Sequence swaps in a minibinder against FliS

The target was the flagellar export chaperone FliS from Holophagaceae.

Target sequence: MYEHPGRHAADHYLTHRIQGASAEQLAAMLLEGGQRFIHLTLKAMAEHDLVGQANYVGRAADIIFGLKERLNHDEGGELVDNLVRIYDWWTEELYDGSQKNQPERLQRIITQMGEFKTTWEQLHRQKTTKDQAPKATGSIDELSV

Starting binder sequence: MSLLDETRELLSSESTDKKSKKKAKKLIKELFKKKRKINPDDPKQREEGKEIGKLLIGLAFKFYFKPIN

A model of the two together, with the target as the first chain:
């Protein structure tokens, strides 16, 4: 079976990058990918590109599913249950907001994904307690039970 | 040592052994308890609530997110 040469090179590069990644780095990469596909969804919505919109919303949903699939449900509990609820809410908002052409709902997801990613990056660098960067608003408040 | 400082210390450790997981479960319960008492109309408490949420996300990724094997 022959595959496209450019795809092989990209896969090889990504494999090397991912193979050294911690759970934290993988989560950040997935969140960043989700943000990108939602941005592309927003662009497609503004351009009235229905085919592109459906494609990108689906790819964003696939990323959210990947985040959920990688949760350790065997050690569940309140925190994992809350994250599943947030991820399910993101998926529902993504599809409904896209279908109803309500870009502010999708933008909220982008902001919340950014807060998750930034939070992890800050904690990873805990040794140097640097001045706080400007804080984003959003999804952190939704971790309440 | 404060609840938040204790949580930051656990997150900075490299260990995810059974003792660390037990401590994480205990801290998670206390963090949710504290977050539920936050008055969102008070800017200081609202900021603390955001910090608590950040720590909860960190604990989730460290102890409950599957790494690449």
């Amino acid at each position: 079976m022959y595959e496209h040469p450019g795809r092989h090179a990209a896969d090889h590069y990504l494999t090397h990058r991912i193979q050294g990644a911690s759970a934290e780095q993988l989560a950040a990469m997935l969140l960043e990918g989700g943000q990108r596909f939602i941005h592309l969804t927003l662009k497609a919505m503004a351009e009235h590109d229905l085919v592109g919109q459906a494609n990108y919303v689906g790819r964003a949903a696939d990323i959210i599913f990947g985040l959920k699939e990688r949760l350790n449900h065997d050690e569940g509990g309140e925190l994992v249950d809350n994250l599943v609820r947030i991820y399910d809410w993101w998926t529902e908002e993504l599809y409904d907001g896209s279908q109803k052409n309500q870009p502010e709902r999708l933008q909220r997801i982008i902001t919340q994904m950014g807060e998750f990613k930034t939070t992890w990056e800050q904690l990873h660098r805990q040794k140097t307690t640097k001045d706080q960067a400007p804080k984003a608003t959003g999804s952190i408040d939704e971790l309440s039970v | 040592m404060s609840l938040l400082d204790e949580t930051r210390e656990l997150l900075s450790s490299e260990s995810t052994d059974k003792k660390s997981k037990k401590k994480a479960k205990k801290l998670i319960k206390e963090l949710f308890k504290k977050k539920r008492k936050i008055n969102p109309d008070d800017p200081k408490q609202r900021e603390e609530g955001k910090e608590i949420g950040k720590l909860l996300i960190g604990l989730a990724f460290k102890f409950y997110f599957k790494p690449i094997n």

All structures were computed, and the effect of each swap was inferred from how a predicted interface scored, not from measurement.

Round 1 made the swap F32H in the binder's second helix, and the variant scored far above the start. The starting design had no reliable placement on the target, whereas this one docked with H32 against target E78 and L79. Histidine keeps a flat ring but adds polar nitrogens, which may suit a spot where an acid adjoins a leucine. It became the working design.

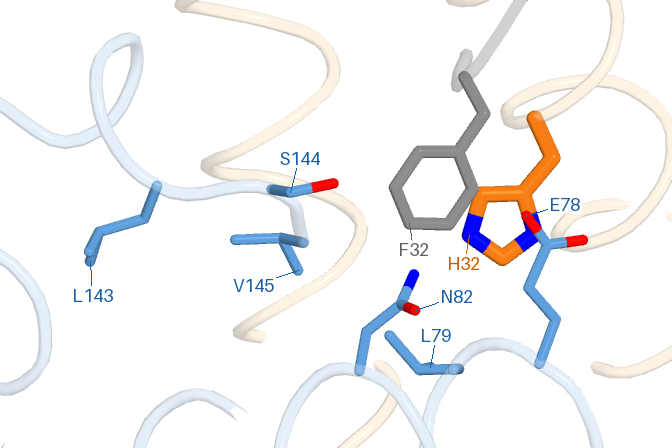
F32H near target E78, L79 and V145, with the old side chain gray, the new one orange and target residues blue. Only one of the repeated predictions is pictured each time, with dashes for its possible hydrogen bonds; some don't hold up in repeat predictions, and the text doesn't count them.

Round 2 tried K35V+R36Y, also in the second helix, and underperformed the working design badly in silico. Binder K35 had grazed target L143 and V145, and binder R36 had formed a salt bridge with target E78. Afterwards the model could not place the binder with confidence. Removing two positive charges near an acidic patch was a plausible cause, though neither swap was tested alone. Both were dropped.

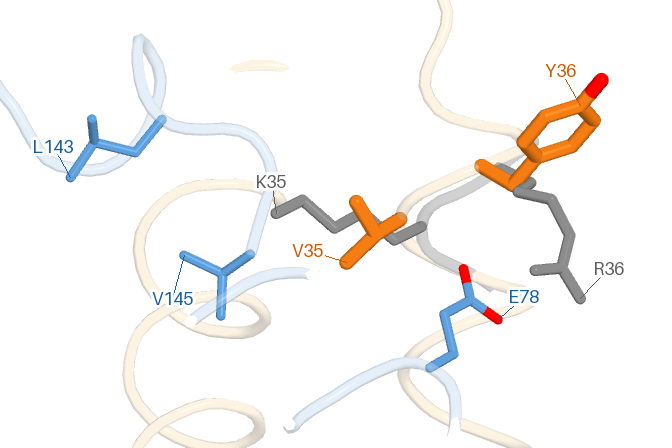
K35V+R36Y laid onto the earlier design's pose, with target E78, L143 and V145.

In round 3, L55M+K62Y in the third helix was predicted to bind worse. Binder L55 had rested against target L123, which methionine only brushed. Tyrosine at 62 made fuller contact with target E24 than lysine had, but carried no charge to complement it. The salt bridge from binder K25 to target E75 also disappeared. Any of these changes could have contributed, and the pair was discarded.

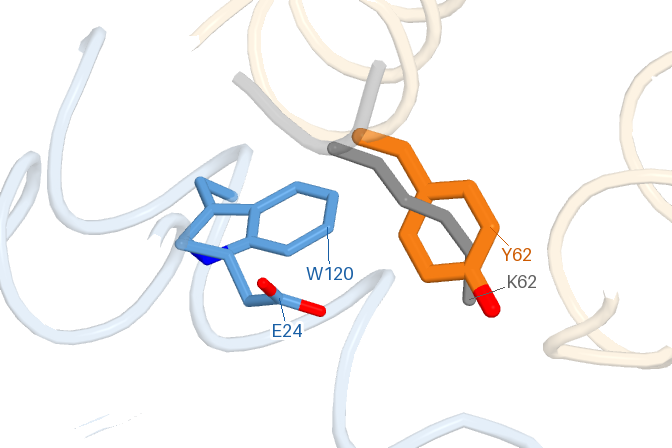
K62Y with target E24 and W120.

Round 4 combined I28Y+F65Q, which was predicted to be severely damaging. Binder I28, in the second helix, had leaned on target L79. Binder F65, in the loop after the third helix, had nestled among target A23, L26, A27, L67 and R70. The variant had no dependable docking. Polar glutamine was probably a poor filler for that largely hydrophobic pocket, and tyrosine may have crowded target L79. Neither was kept.

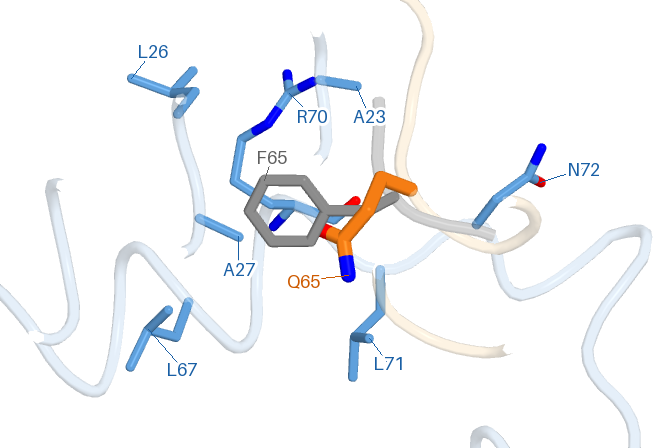
F65Q among target A23, L26, A27, L67 and R70.

Round 5, H32R+Y64F, was inferior by the score. Arginine at binder position 32 formed a salt bridge with target E78 but gave up histidine's contact with target L79. In the binder's loop, F64 kept the backbone hydrogen bond to target N72 and the contacts with E75 and G76, but lost V80. Binder K25 and R36 also lost their salt bridges to target E75 and E78. The new ion pair seemed not to repay these losses, and the working design stood.

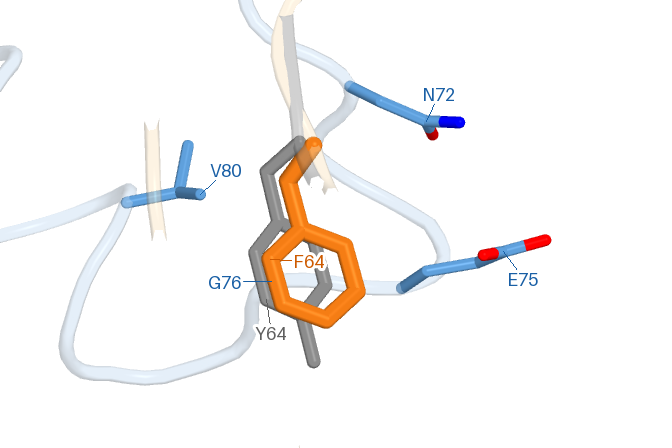
Y64F beside target N72, E75, G76 and V80.

Round 6 tested I68A, near the binder's C-terminus, and the swap was predicted to be tolerated, scoring about level. Isoleucine had lain against target L26, while alanine instead made a backbone hydrogen bond with target A21. One interaction may have offset the other. With no clear gain, the swap was not adopted.

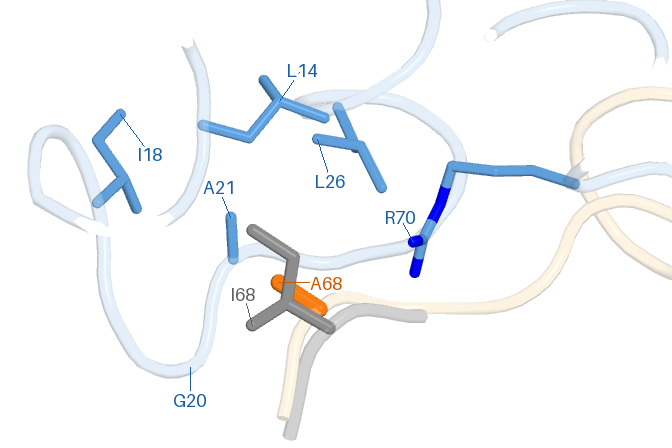
I68A near target A21, L26 and R70.

Round 7 paired K25D+L55F and scored far below the working design. Binder K25, in the second helix, had formed a salt bridge with target E75, and binder L55 had met target L123. No credible complex emerged after the swaps. Aspartate would be expected to repel the glutamate, and phenylalanine may have fitted poorly in leucine's space, but the two effects could not be separated. Both were set aside.

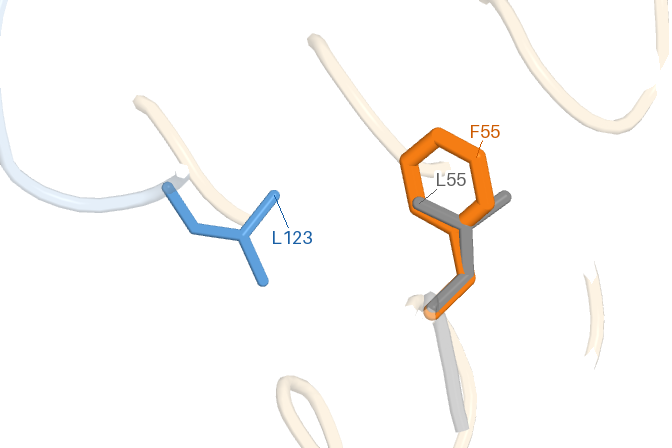
L55F beside target L123.

In round 8, E14K+I68A outperformed the working design in silico. Binder position 14, in a loop, made no consistent contact with the target as either residue. A68 traded isoleucine's packing against target L26 for light contact with target A21, L26 and R70, and binder H32 gained a hydrogen bond to the backbone of target V145. Since I68A alone had been neutral, the gain pointed to E14K or to the combination. Added positive charge might have suited the acidic site, but no direct contact explained it. Both swaps were carried forward.

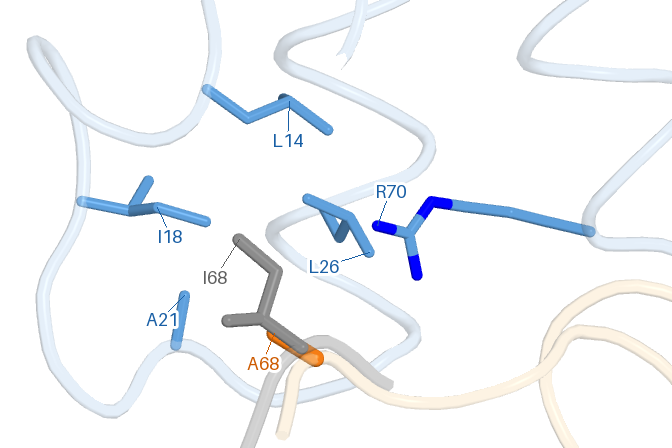
I68A with target A21, L26 and R70.

Round 9 introduced G58A+F61Y in the third helix and was predicted to bind better. Binder F61 had sat against target A27, L31 and F116. Tyrosine kept the A27 contact and used its hydroxyl to hydrogen bond with target Y87. At binder position 58, a faint contact moved from target L123 to T119, and alanine may have steadied the helix relative to glycine. Binder K21 took over from K25 in the salt bridge to target E75, and binder F65 reached target L71. The pair entered the working design, with the credit undivided.

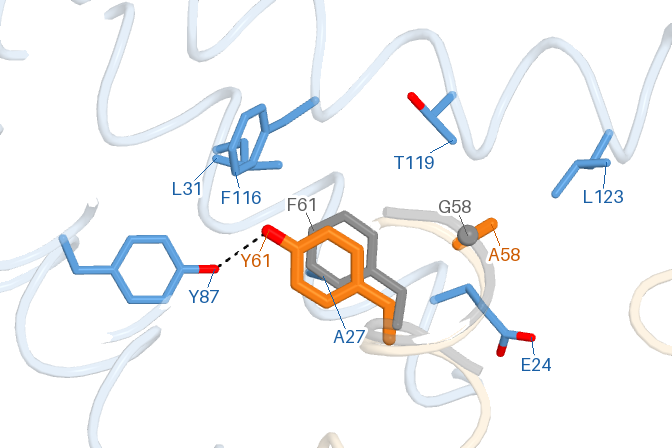
G58A+F61Y with target A27, L31, Y87, F116, T119 and L123.

Round 10 changed that tyrosine alone, Y61M, and the result was far inferior by the score. Methionine lost the contact with target A27 and the hydrogen bond to Y87, lying against target W120 instead. Binder K62 also met target W120 and binder A68 gained a backbone hydrogen bond to target A21, while binder F65 lost target L71. With both phenylalanine and tyrosine having served here, the position appeared to need an aromatic ring rather than just a hydrophobic chain. Y61 stayed.

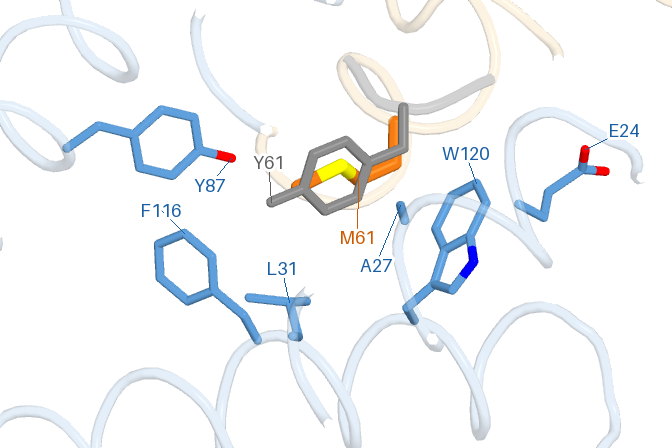
Y61M near target A27, Y87 and W120.

Round 11 made the single swap L56Y in the third helix, which was predicted to bind much worse. Binder L56 had touched both target L79 and V145, and with tyrosine the model found no trustworthy arrangement. The space between those aliphatic side chains was probably too tight for a long, polar-tipped ring. Leucine was retained.

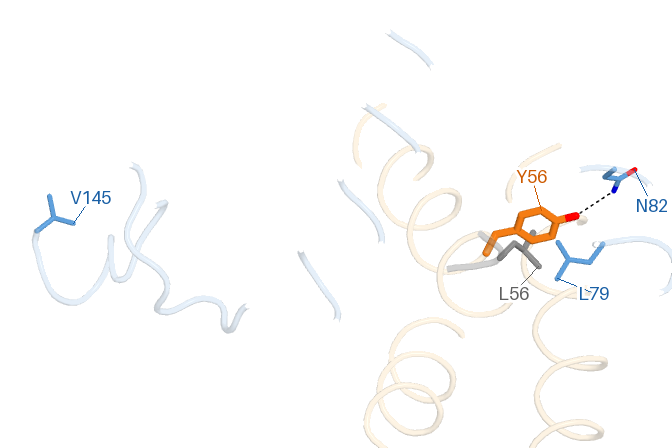
L56Y with target L79, N82 and V145.

In round 12, K62R was predicted to be advantageous. At this third-helix position, lysine and arginine both lay along target E24 and formed a salt bridge with it. Elsewhere, binder K50 gained contact with target I140. Arginine's guanidinium can engage a carboxylate through paired hydrogen bonds, which may have firmed up the interaction, although the local contacts were unchanged in kind. R62 joined the working design.

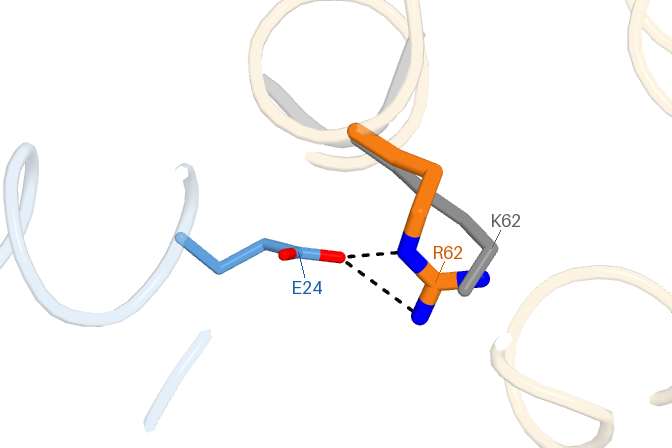
K62R beside target E24.

Round 13 tried K21N+A58S and scored well below the working design, a large drop. In the second helix, binder K21 had formed the salt bridge to target E75, and asparagine made no lasting contact. Binder position 58 went from skimming target T119 and L123 to skimming E24 and L123, and binder L56 lost target V145. The missing ion pair was a likely factor, but serine's weaker helix preference could also have mattered. Neither swap was taken up.

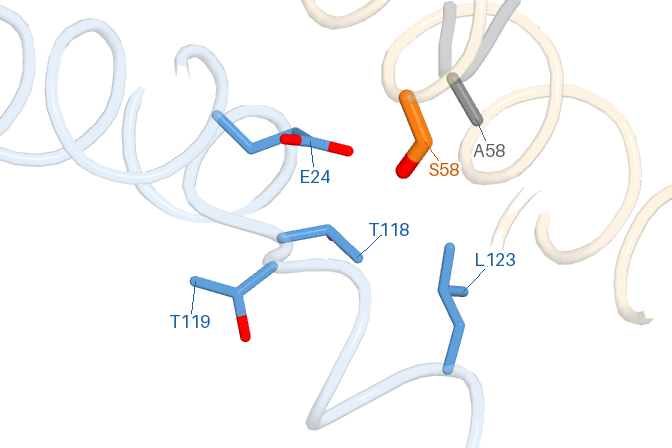
A58S near target E24, T119 and L123.

Round 14, I28W+L56D, underperformed by a wide margin in silico. Binder I28 and L56 had both rested on target L79, with L56 also reaching V145, and the variant could not be docked convincingly. Tryptophan added bulk and aspartate put a charge on a hydrophobic patch. Together with rounds 4 and 11, this suggested that the patch preferred medium-sized aliphatic residues, although position 28 was never changed alone. Both swaps were rejected.

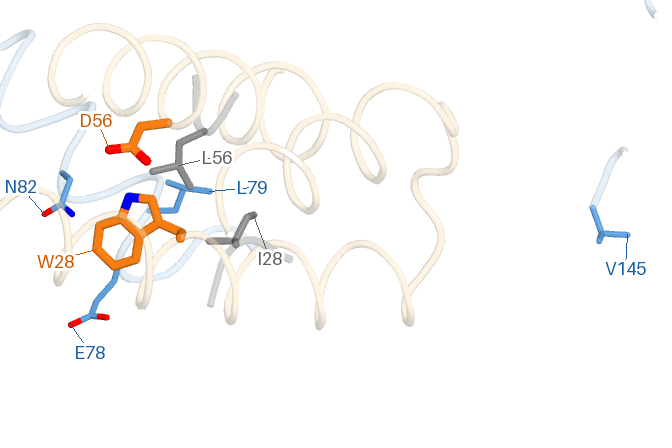
I28W+L56D with target E78, L79, N82 and V145.

Round 15 tested A60G+P67S, which was predicted to bind worse. In the third helix, glycine kept only a trace of alanine's contact with target L79. In the binder's loop, serine preserved the backbone hydrogen bond to target R70 but lost proline's contact with target A23. Binder L11, H32 and K50 also lost their links to target L123, the V145 backbone and I140, respectively. Both swaps add flexibility, which may have loosened the interface, and neither was kept.

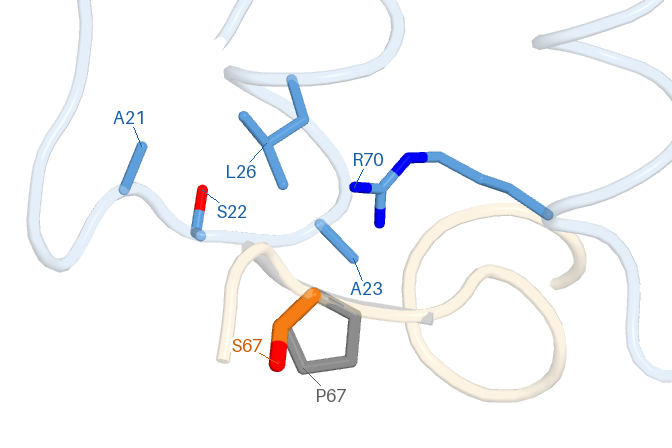
P67S near target A23, L26 and R70.

Round 16 placed L4F in the first helix, and it scored below the working design. Neither residue was in regular contact with the target. Binder Y61 gained contact with target L31, but binder L11, R36 and K50 lost their interactions with target L123, E78 and I140. Local contacts did not explain the result, though a shift in the binder's own helix packing was possible. The swap was dropped.

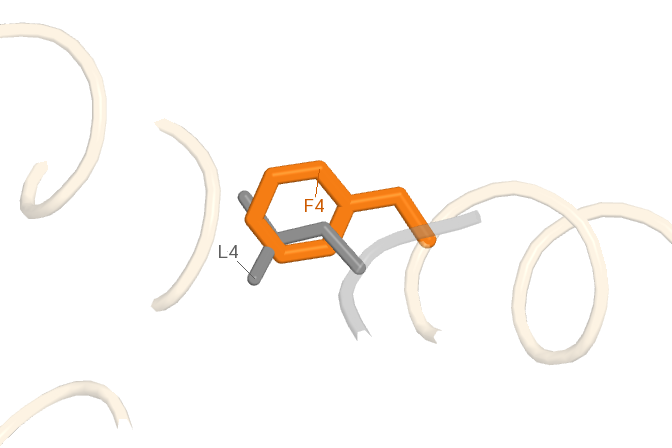
L4F, with no target residue close enough to be drawn.

The best design was the one from round 12, carrying E14K+F32H+G58A+F61Y+K62R+I68A. It scored far above the start and had a confidently predicted interface.

Final binder sequence: MSLLDETRELLSSKSTDKKSKKKAKKLIKELHKKKRKINPDDPKQREEGKEIGKLLIALAYRFYFKPAN

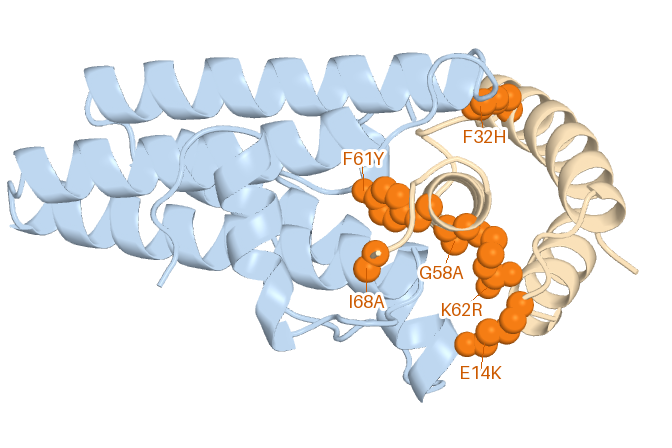
The whole final complex, with the target pale blue, the binder pale orange and the side chains that differ from the start as orange spheres.

The predictions favored a binder that covered target L79 and V145 with compact aliphatic side chains: binder I28, L56 and A60 around L79, and L56 and I57 against V145, with I57 also meeting target F116 and I140. At the edge of this patch, binder position 32 did best as histidine, touching target E78 and L79 and hydrogen bonding to the V145 backbone. Aromatic residues carried the other side of the modelled interface. Binder Y61 lay on target A27 and bonded to Y87, while binder F65 filled the pocket around target A23, L26, L67 and L71. Binder Y64, K66 and P67 held the loop through backbone hydrogen bonds to target N72 and R70.

Around these contacts, the predictions favored positive charge facing the target's glutamates: binder K21 for E75, R36 for E78 and R62 for E24. They disfavored a large ring at binder position 56 and methionine at 61. On the less certain evidence of paired swaps, they also argued against bulk at 28, charge at 56, a polar residue at 65, added flexibility at 60 and 67, and removing or reversing the positive charges near the target's acids.